Interviewer: The target is excisionase DUF1233 from Betaproteobacteria.

Its sequence is: MDDIVTLPVKWVRADAYCRLTGEPMEAVLKRAQDGIWAAGKHYKRTGPRTLWINLIEATKWVDQQPHVESSFPRGSKSGSGNTAAA

The starting minibinder is: SNNDEAIDRRIREIITSILVDMAEAQERAEAEGGGETEEEINRRVMAKAVRKHRDYIRTGRFARLARDLLGEILSPSQLRFFFRLVREGLQ

The two are predicted to dock like this:
Amino acid sequence: MDDIVTLPVKWVRADAYCRLTGEPMEAVLKRAQDGIWAAGKHYKRTGPRTLWINLIEATKWVDQQPHVESSFPRGSKSGSGNTAAA
Amino acid sequence: SNNDEAIDRRIREIITSILVDMAEAQERAEAEGGGETEEEINRRVMAKAVRKHRDYIRTGRFARLARDLLGEILSPSQLRFFFRLVREGLQ
Repeated sequence: MDDIVTLPVKWVRADAYCRLTGEPMEAVLKRAQDGIWAAGKHYKRTGPRTLWINLIEATKWVDQQPHVESSFPRGSKSGSGNTAAA
Repeated sequence: SNNDEAIDRRIREIITSILVDMAEAQERAEAEGGGETEEEINRRVMAKAVRKHRDYIRTGRFARLARDLLGEILSPSQLRFFFRLVREGLQ
């Protein structure tokens, strides 16, 4: 009688998310700060020290990001804050 | 060295995809009122993952890393169930 019917891993603690995915915590926090990730969708806070990441939405977002070829012609931050409307 | 980092990164990606796929499949089944139990859904998702990533999932490195990472997320019973599904998929 050890059958576990569900593995409810939708919301994970942010530190666990970072260890699981290899993403640095600062990247996660910056996405939330900059509005790239939406509260209630990609992340939520349930207390002052408890940040949760929606593993489904975070992973979808990563999958949707285009692969950026690093041609390194210049070291500027082109395109990060000046996207065409779409 | 860099080979170990690449292997660990790949294993983390596989673990993450399994968890996400299970959660999405369960949400879909709940919305549709499907005939599959949650256990059947998890078994189906794991079997697909094992077939796709057998060379990584069969290794002791996978088992150790999965236990370390998922031990912070899953209860001991859930973790045992996770590995039961892994073993079933590898048979």

Designer: All structures here are computed, and each outcome reflects a prediction about the interface, not a measured affinity.

Interviewer: The first trial is R84→K, in the binder's helix 4. What happens?

Designer: It is predicted to be neutral, so the start remains the working design. R84 forms a salt bridge with target D3, whereas lysine keeps the charge but finds no steady partner. That bridge seems to contribute little.

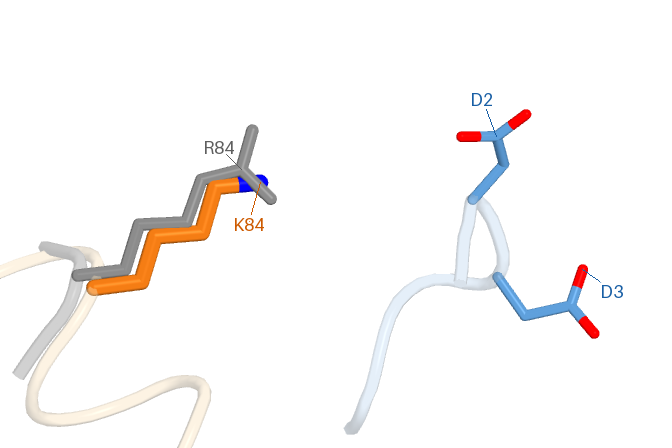
R84→K beside target D2 and D3, with the old side chain gray, the new one orange and target residues blue. The close-ups each come from a single predicted structure, whose polar contacts are dashed; only those that persist from model to model count as bonds in the text.

Interviewer: What about T16→F in helix 1 together with S77→F in helix 4?

Designer: The pair ranks far worse and is dropped. Binder T16 grazes target L20, T21, L55 and T59, while S77 has no stable contact. The variant cannot be placed reliably on the target. A bulky ring might crowd position 16, but either mutation could be responsible.

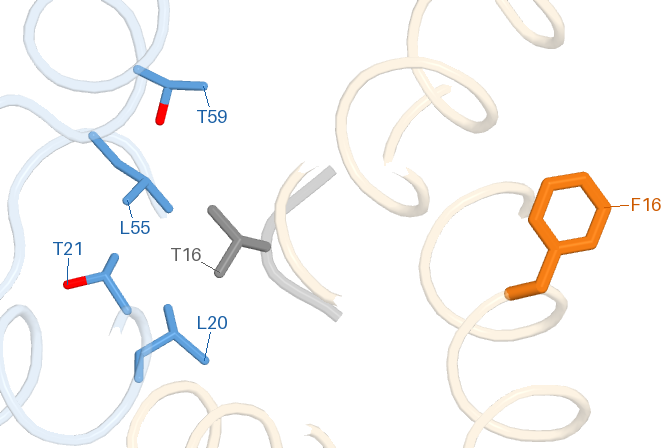
T16→F overlaid on the earlier design's pose, with target L20, T21, L55 and T59.

Interviewer: And N42→M, in helix 2?

Designer: Predicted binding is improved, and M42 enters the working design. Asparagine only brushes target V5, T6 and L7, while methionine packs against T6, L7 and P8. A longer, flexible, nonpolar side chain probably suits this largely hydrophobic loop better than a short polar amide.

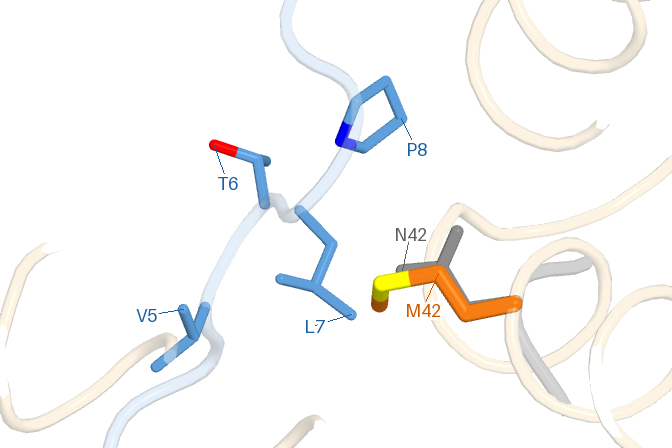
N42→M with target V5, T6, L7 and P8.

Interviewer: How do R12→I and V20→N fare together in helix 1?

Designer: Predicted binding is greatly reduced, so neither is kept. Binder R12 rests on target L20, and binder V20 on target L55 and T59, but the variant has no dependable pose. Burying an amide against leucine may be costly, though I cannot separate that from the loss of arginine.

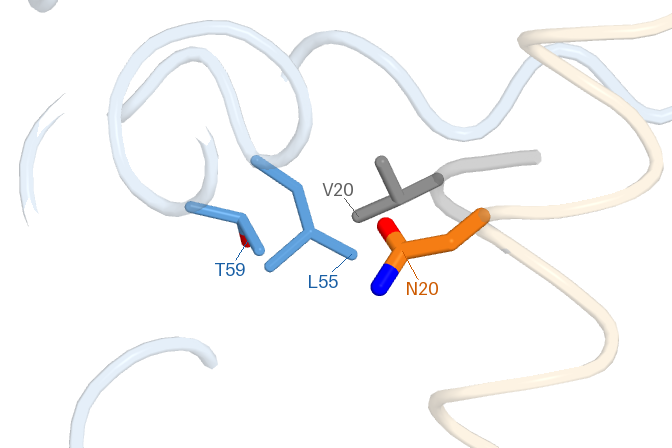
V20→N with target L55 and T59.

Interviewer: Next come E39→A in helix 2 and E72→L in helix 3.

Designer: Together they are predicted to be beneficial, and both carry forward. Position 39 has no steady contact before or after. Binder E72 packs against target R19 and forms a salt bridge with it, while leucine lies against both A16 and R19.

The pose shifts too: binder L19 reaches target L20 and binder A23 reaches V9 and K10, while binder I73 and Q78 give up contacts. Nonpolar packing at 72 may be worth more than the charge pair, but the credit belongs to the mutations jointly.

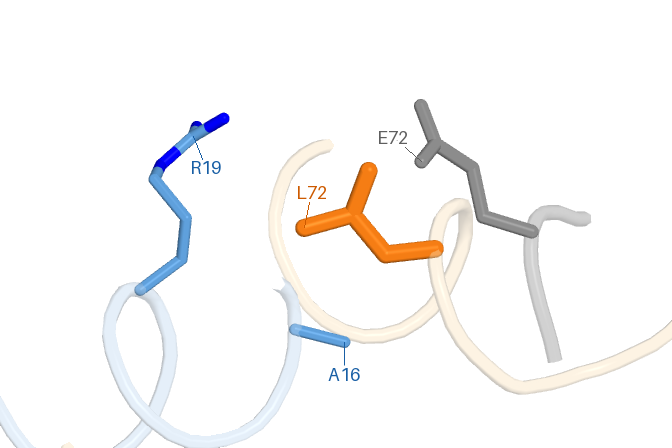
E72→L with target A16 and R19.

Interviewer: What does I73→K do, next door in helix 3?

Designer: It ranks far worse, and isoleucine stays. Binder I73 sits against target V9 and V12, and with lysine no trustworthy pose emerges. The likely problem is putting a charge against valines that cannot compensate for its lost water.

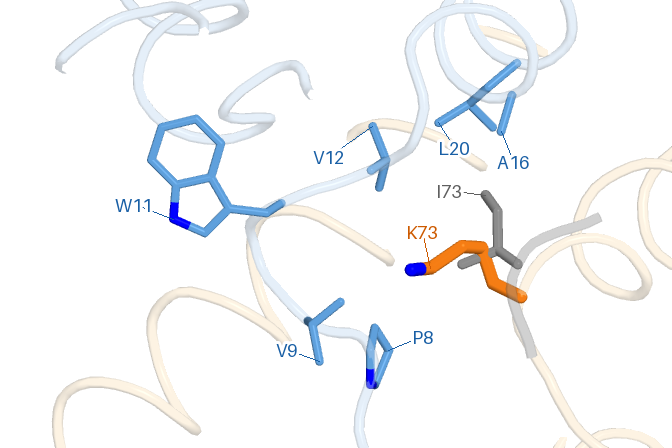
I73→K with target P8, V9, W11, V12, A16 and L20.

Interviewer: And I41→Q, in helix 2?

Designer: This is predicted to be deleterious, so it is set aside. Binder I41 packs against target L7, whereas glutamine holds no steady contact. The pose shifts, bringing binder Q78 onto target V5, T6 and L7 but costing helix 1 several contacts. The isoleucine–leucine pairing appears to help seat the binder.

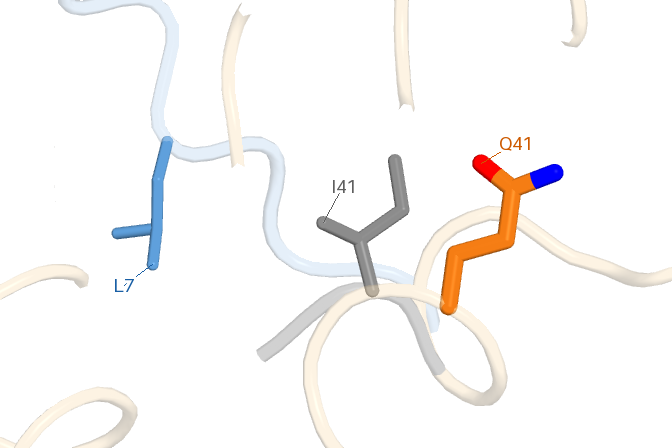
I41→Q with target L7.

Interviewer: What about E38→G, in the same helix?

Designer: It ranks better and becomes the working design. Glutamate leans on target L7, while glycine makes backbone-to-backbone hydrogen bonds with target I4 and V5. Binder A39 also bonds to the backbone of I4, Q26 bonds to that of L7, and Q78 packs against I4, although binder R12 loses its bond to the backbone of target R19. Removing the side chain plausibly lets the two main chains approach each other.

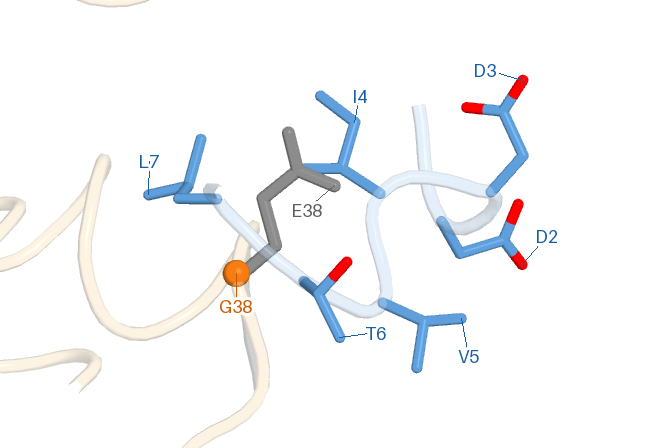
E38→G with target D2 through L7.

Interviewer: Back at binder position 73, how does I73→M compare?

Designer: Predicted binding is reduced, so I73 remains. Methionine keeps target V12 and reaches L20 but leaves V9. Binder A39 also loses its bond to target I4, and F81 its contact with target M1. Being hydrophobic seems insufficient here, and isoleucine's branched shape may matter too.

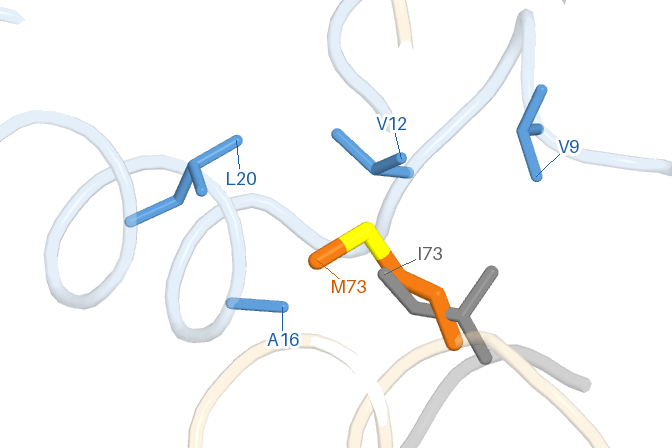
I73→M with target V9, V12, A16 and L20.

Interviewer: What happens with A23→K, in helix 1?

Designer: It is predicted to be strongly deleterious, and alanine is retained. Binder A23 nestles against target V9, K10 and I56. Lysine touches these plus P8, but binder L19 loses target L20, and Q26 loses its packing on T6 and its bond to L7. I infer that a long, charged side chain in this close space disturbs its neighbours' fit.

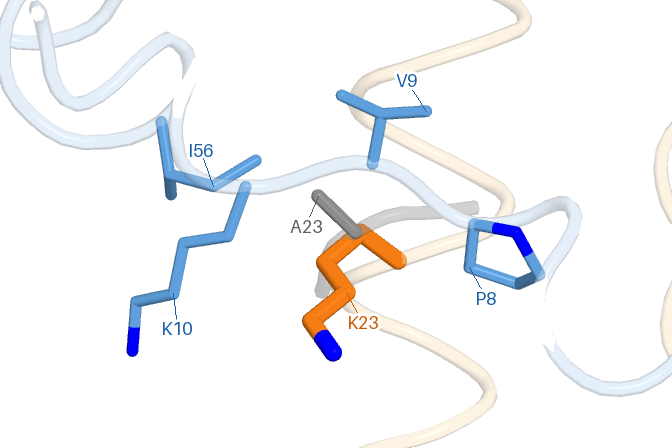
A23→K with target P8, V9, K10 and I56.

Interviewer: And A49→V, in helix 2?

Designer: Predicted binding is essentially unchanged, and the working design keeps A49. Neither side chain makes a lasting contact with the target, which probably explains why the extra bulk matters so little.

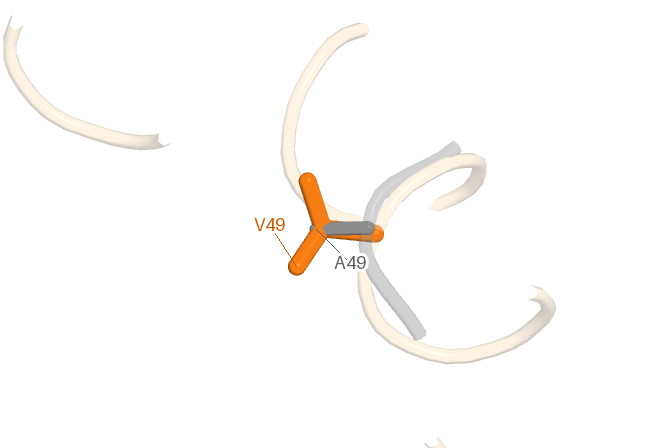
A49→V, with no target residue near enough to draw.

Interviewer: How about I15→S, in helix 1?

Designer: It ranks about the same and is not adopted. Isoleucine packs against target L20, which serine only skims. Meanwhile binder R12 gains hydrogen bonds to the backbone of target R19 and L20, and binder L69 loses R19. Either these changes offset one another or the I15 contact is dispensable.

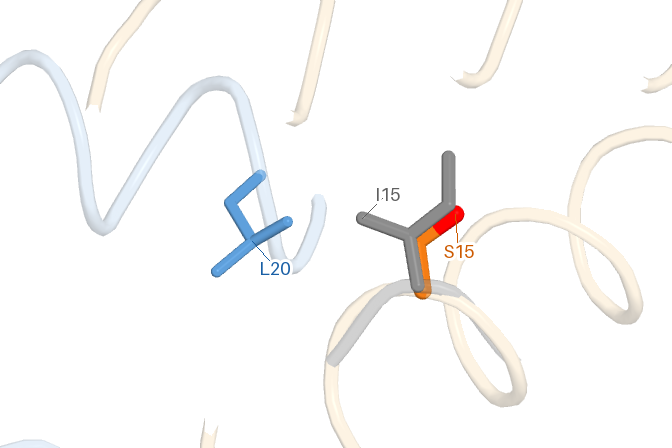
I15→S with target L20.

Interviewer: What comes of V20→Q in helix 1 with S77→K in helix 4?

Designer: The combination ranks worse, so both are discarded. Glutamine retains valine's packing on target L55 and hydrogen-bonds to T59 instead of packing there. Serine at 77 hardly reaches target I4, while lysine forms a salt bridge with D3. Among other changes, binder M42 loses target L7 and F81 loses M1. The new polar links may not repay the lost packing, but neither mutation is tested alone.

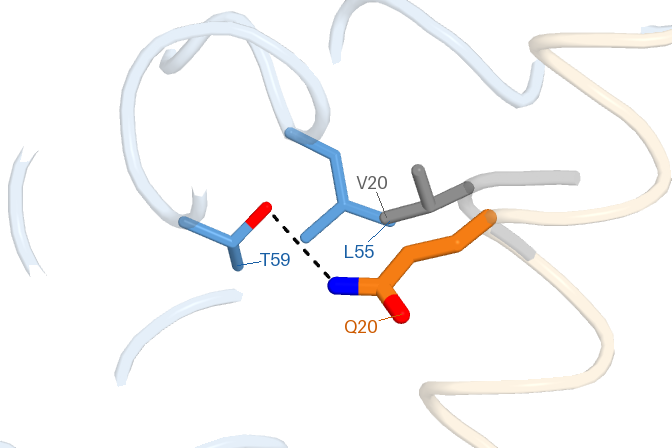
V20→Q with target L55 and T59.

Interviewer: And T16→F in helix 1, now paired with L72→G in helix 3?

Designer: Predicted binding is sharply reduced, and the working design stands. Binder T16 touches target L20. Phenylalanine spreads across target Y17, L20, T21 and L55, while binder V20 comes away from L55 and T59. Glycine at 72 gives up leucine's contacts with target A16 and R19 and may loosen its helix. Both trials containing F16 fare badly, which casts suspicion on it without isolating it.

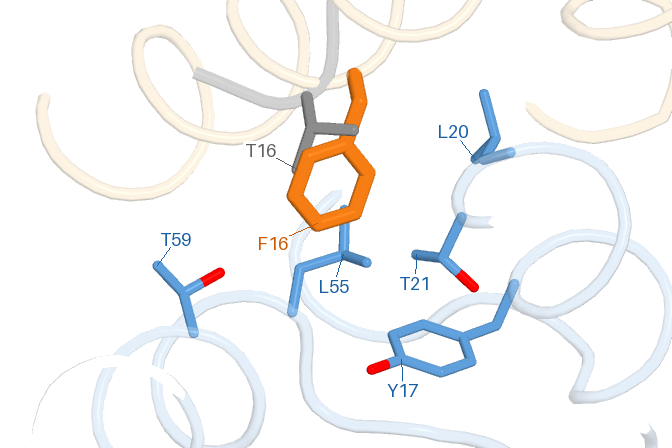
T16→F with target Y17, L20, T21, L55 and T59.

Interviewer: What does L69→V do in helix 3?

Designer: The prediction is neutral, so L69 stays. Both side chains pack against target R19 and L20, suggesting that a smaller nonpolar residue can do the same job.

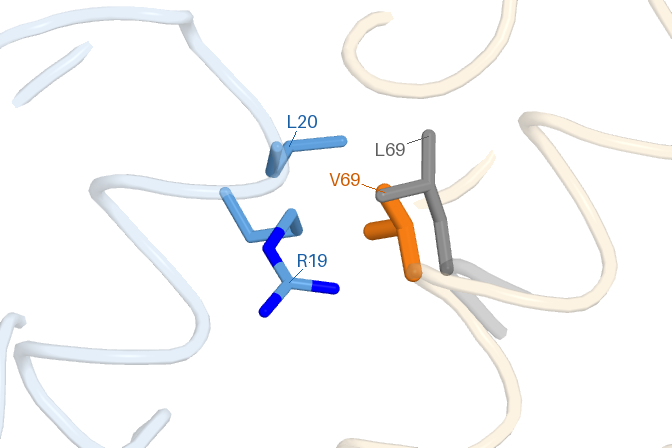
L69→V with target R19 and L20.

Interviewer: And Q26→Y, in helix 1?

Designer: It ranks far worse and is not carried forward. Binder Q26 lies against target T6 and L7 and hydrogen-bonds to the L7 backbone. Tyrosine trades all that for contact with P8. Helix 4 gains some contacts, but binder T16 and L19 lose target L20, and A23 loses V9. The ring probably cannot reproduce the amide's bonding geometry and unsettles helix 1.

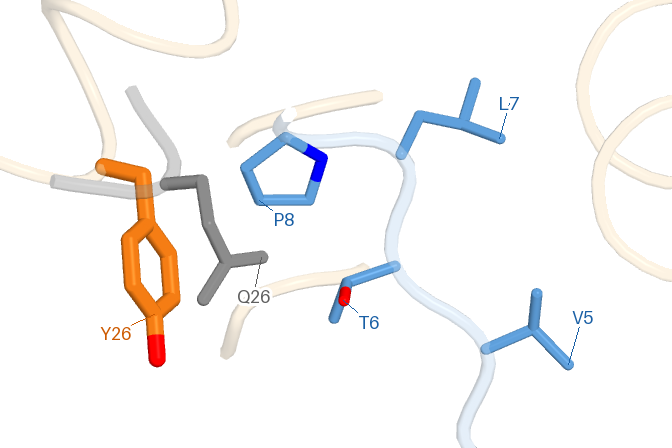
Q26→Y with target V5, T6, L7 and P8.

Interviewer: Which design is best overall?

Designer: The one carrying E38→G, E39→A, N42→M and E72→L. It ranks far better than the start, and its interface is predicted with confidence.

Its sequence is: SNNDEAIDRRIREIITSILVDMAEAQERAEAEGGGETGAEIMRRVMAKAVRKHRDYIRTGRFARLARDLLGLILSPSQLRFFFRLVREGLQ

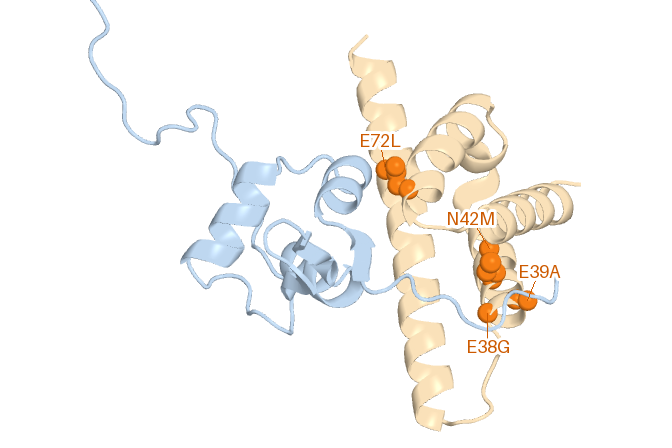
The whole final complex, with the target pale blue, the binder pale orange and side chains that differ from the start as orange spheres.

Interviewer: So what does this target want from a binder?

Designer: The predictions favor nonpolar packing combined with hydrogen bonds to the backbone of the target's N-terminal loop. Along that loop, they favor hydrophobic I41 and M42 against target L7, the Q26 amide bonded to the same residue's backbone, and glycine at 38, whose main chain meets target I4 and V5.

Elsewhere, they favor small A23 against target V9, K10 and I56, and branched I73 against V9 and V12. Binder L19 and V20 cover target L55, and L72 covers A16 and R19, though the support for those three comes only from contacts or paired mutations. Binder positions 15, 49, 69 and 84 tolerate the substitutions tried.

The predictions disfavor lysine at binder position 23 or 73, methionine at 73, glutamine at 41 and tyrosine at 26. Less certainly, they also argue against an aromatic ring at 16, a polar amide at 20 and glycine at 72.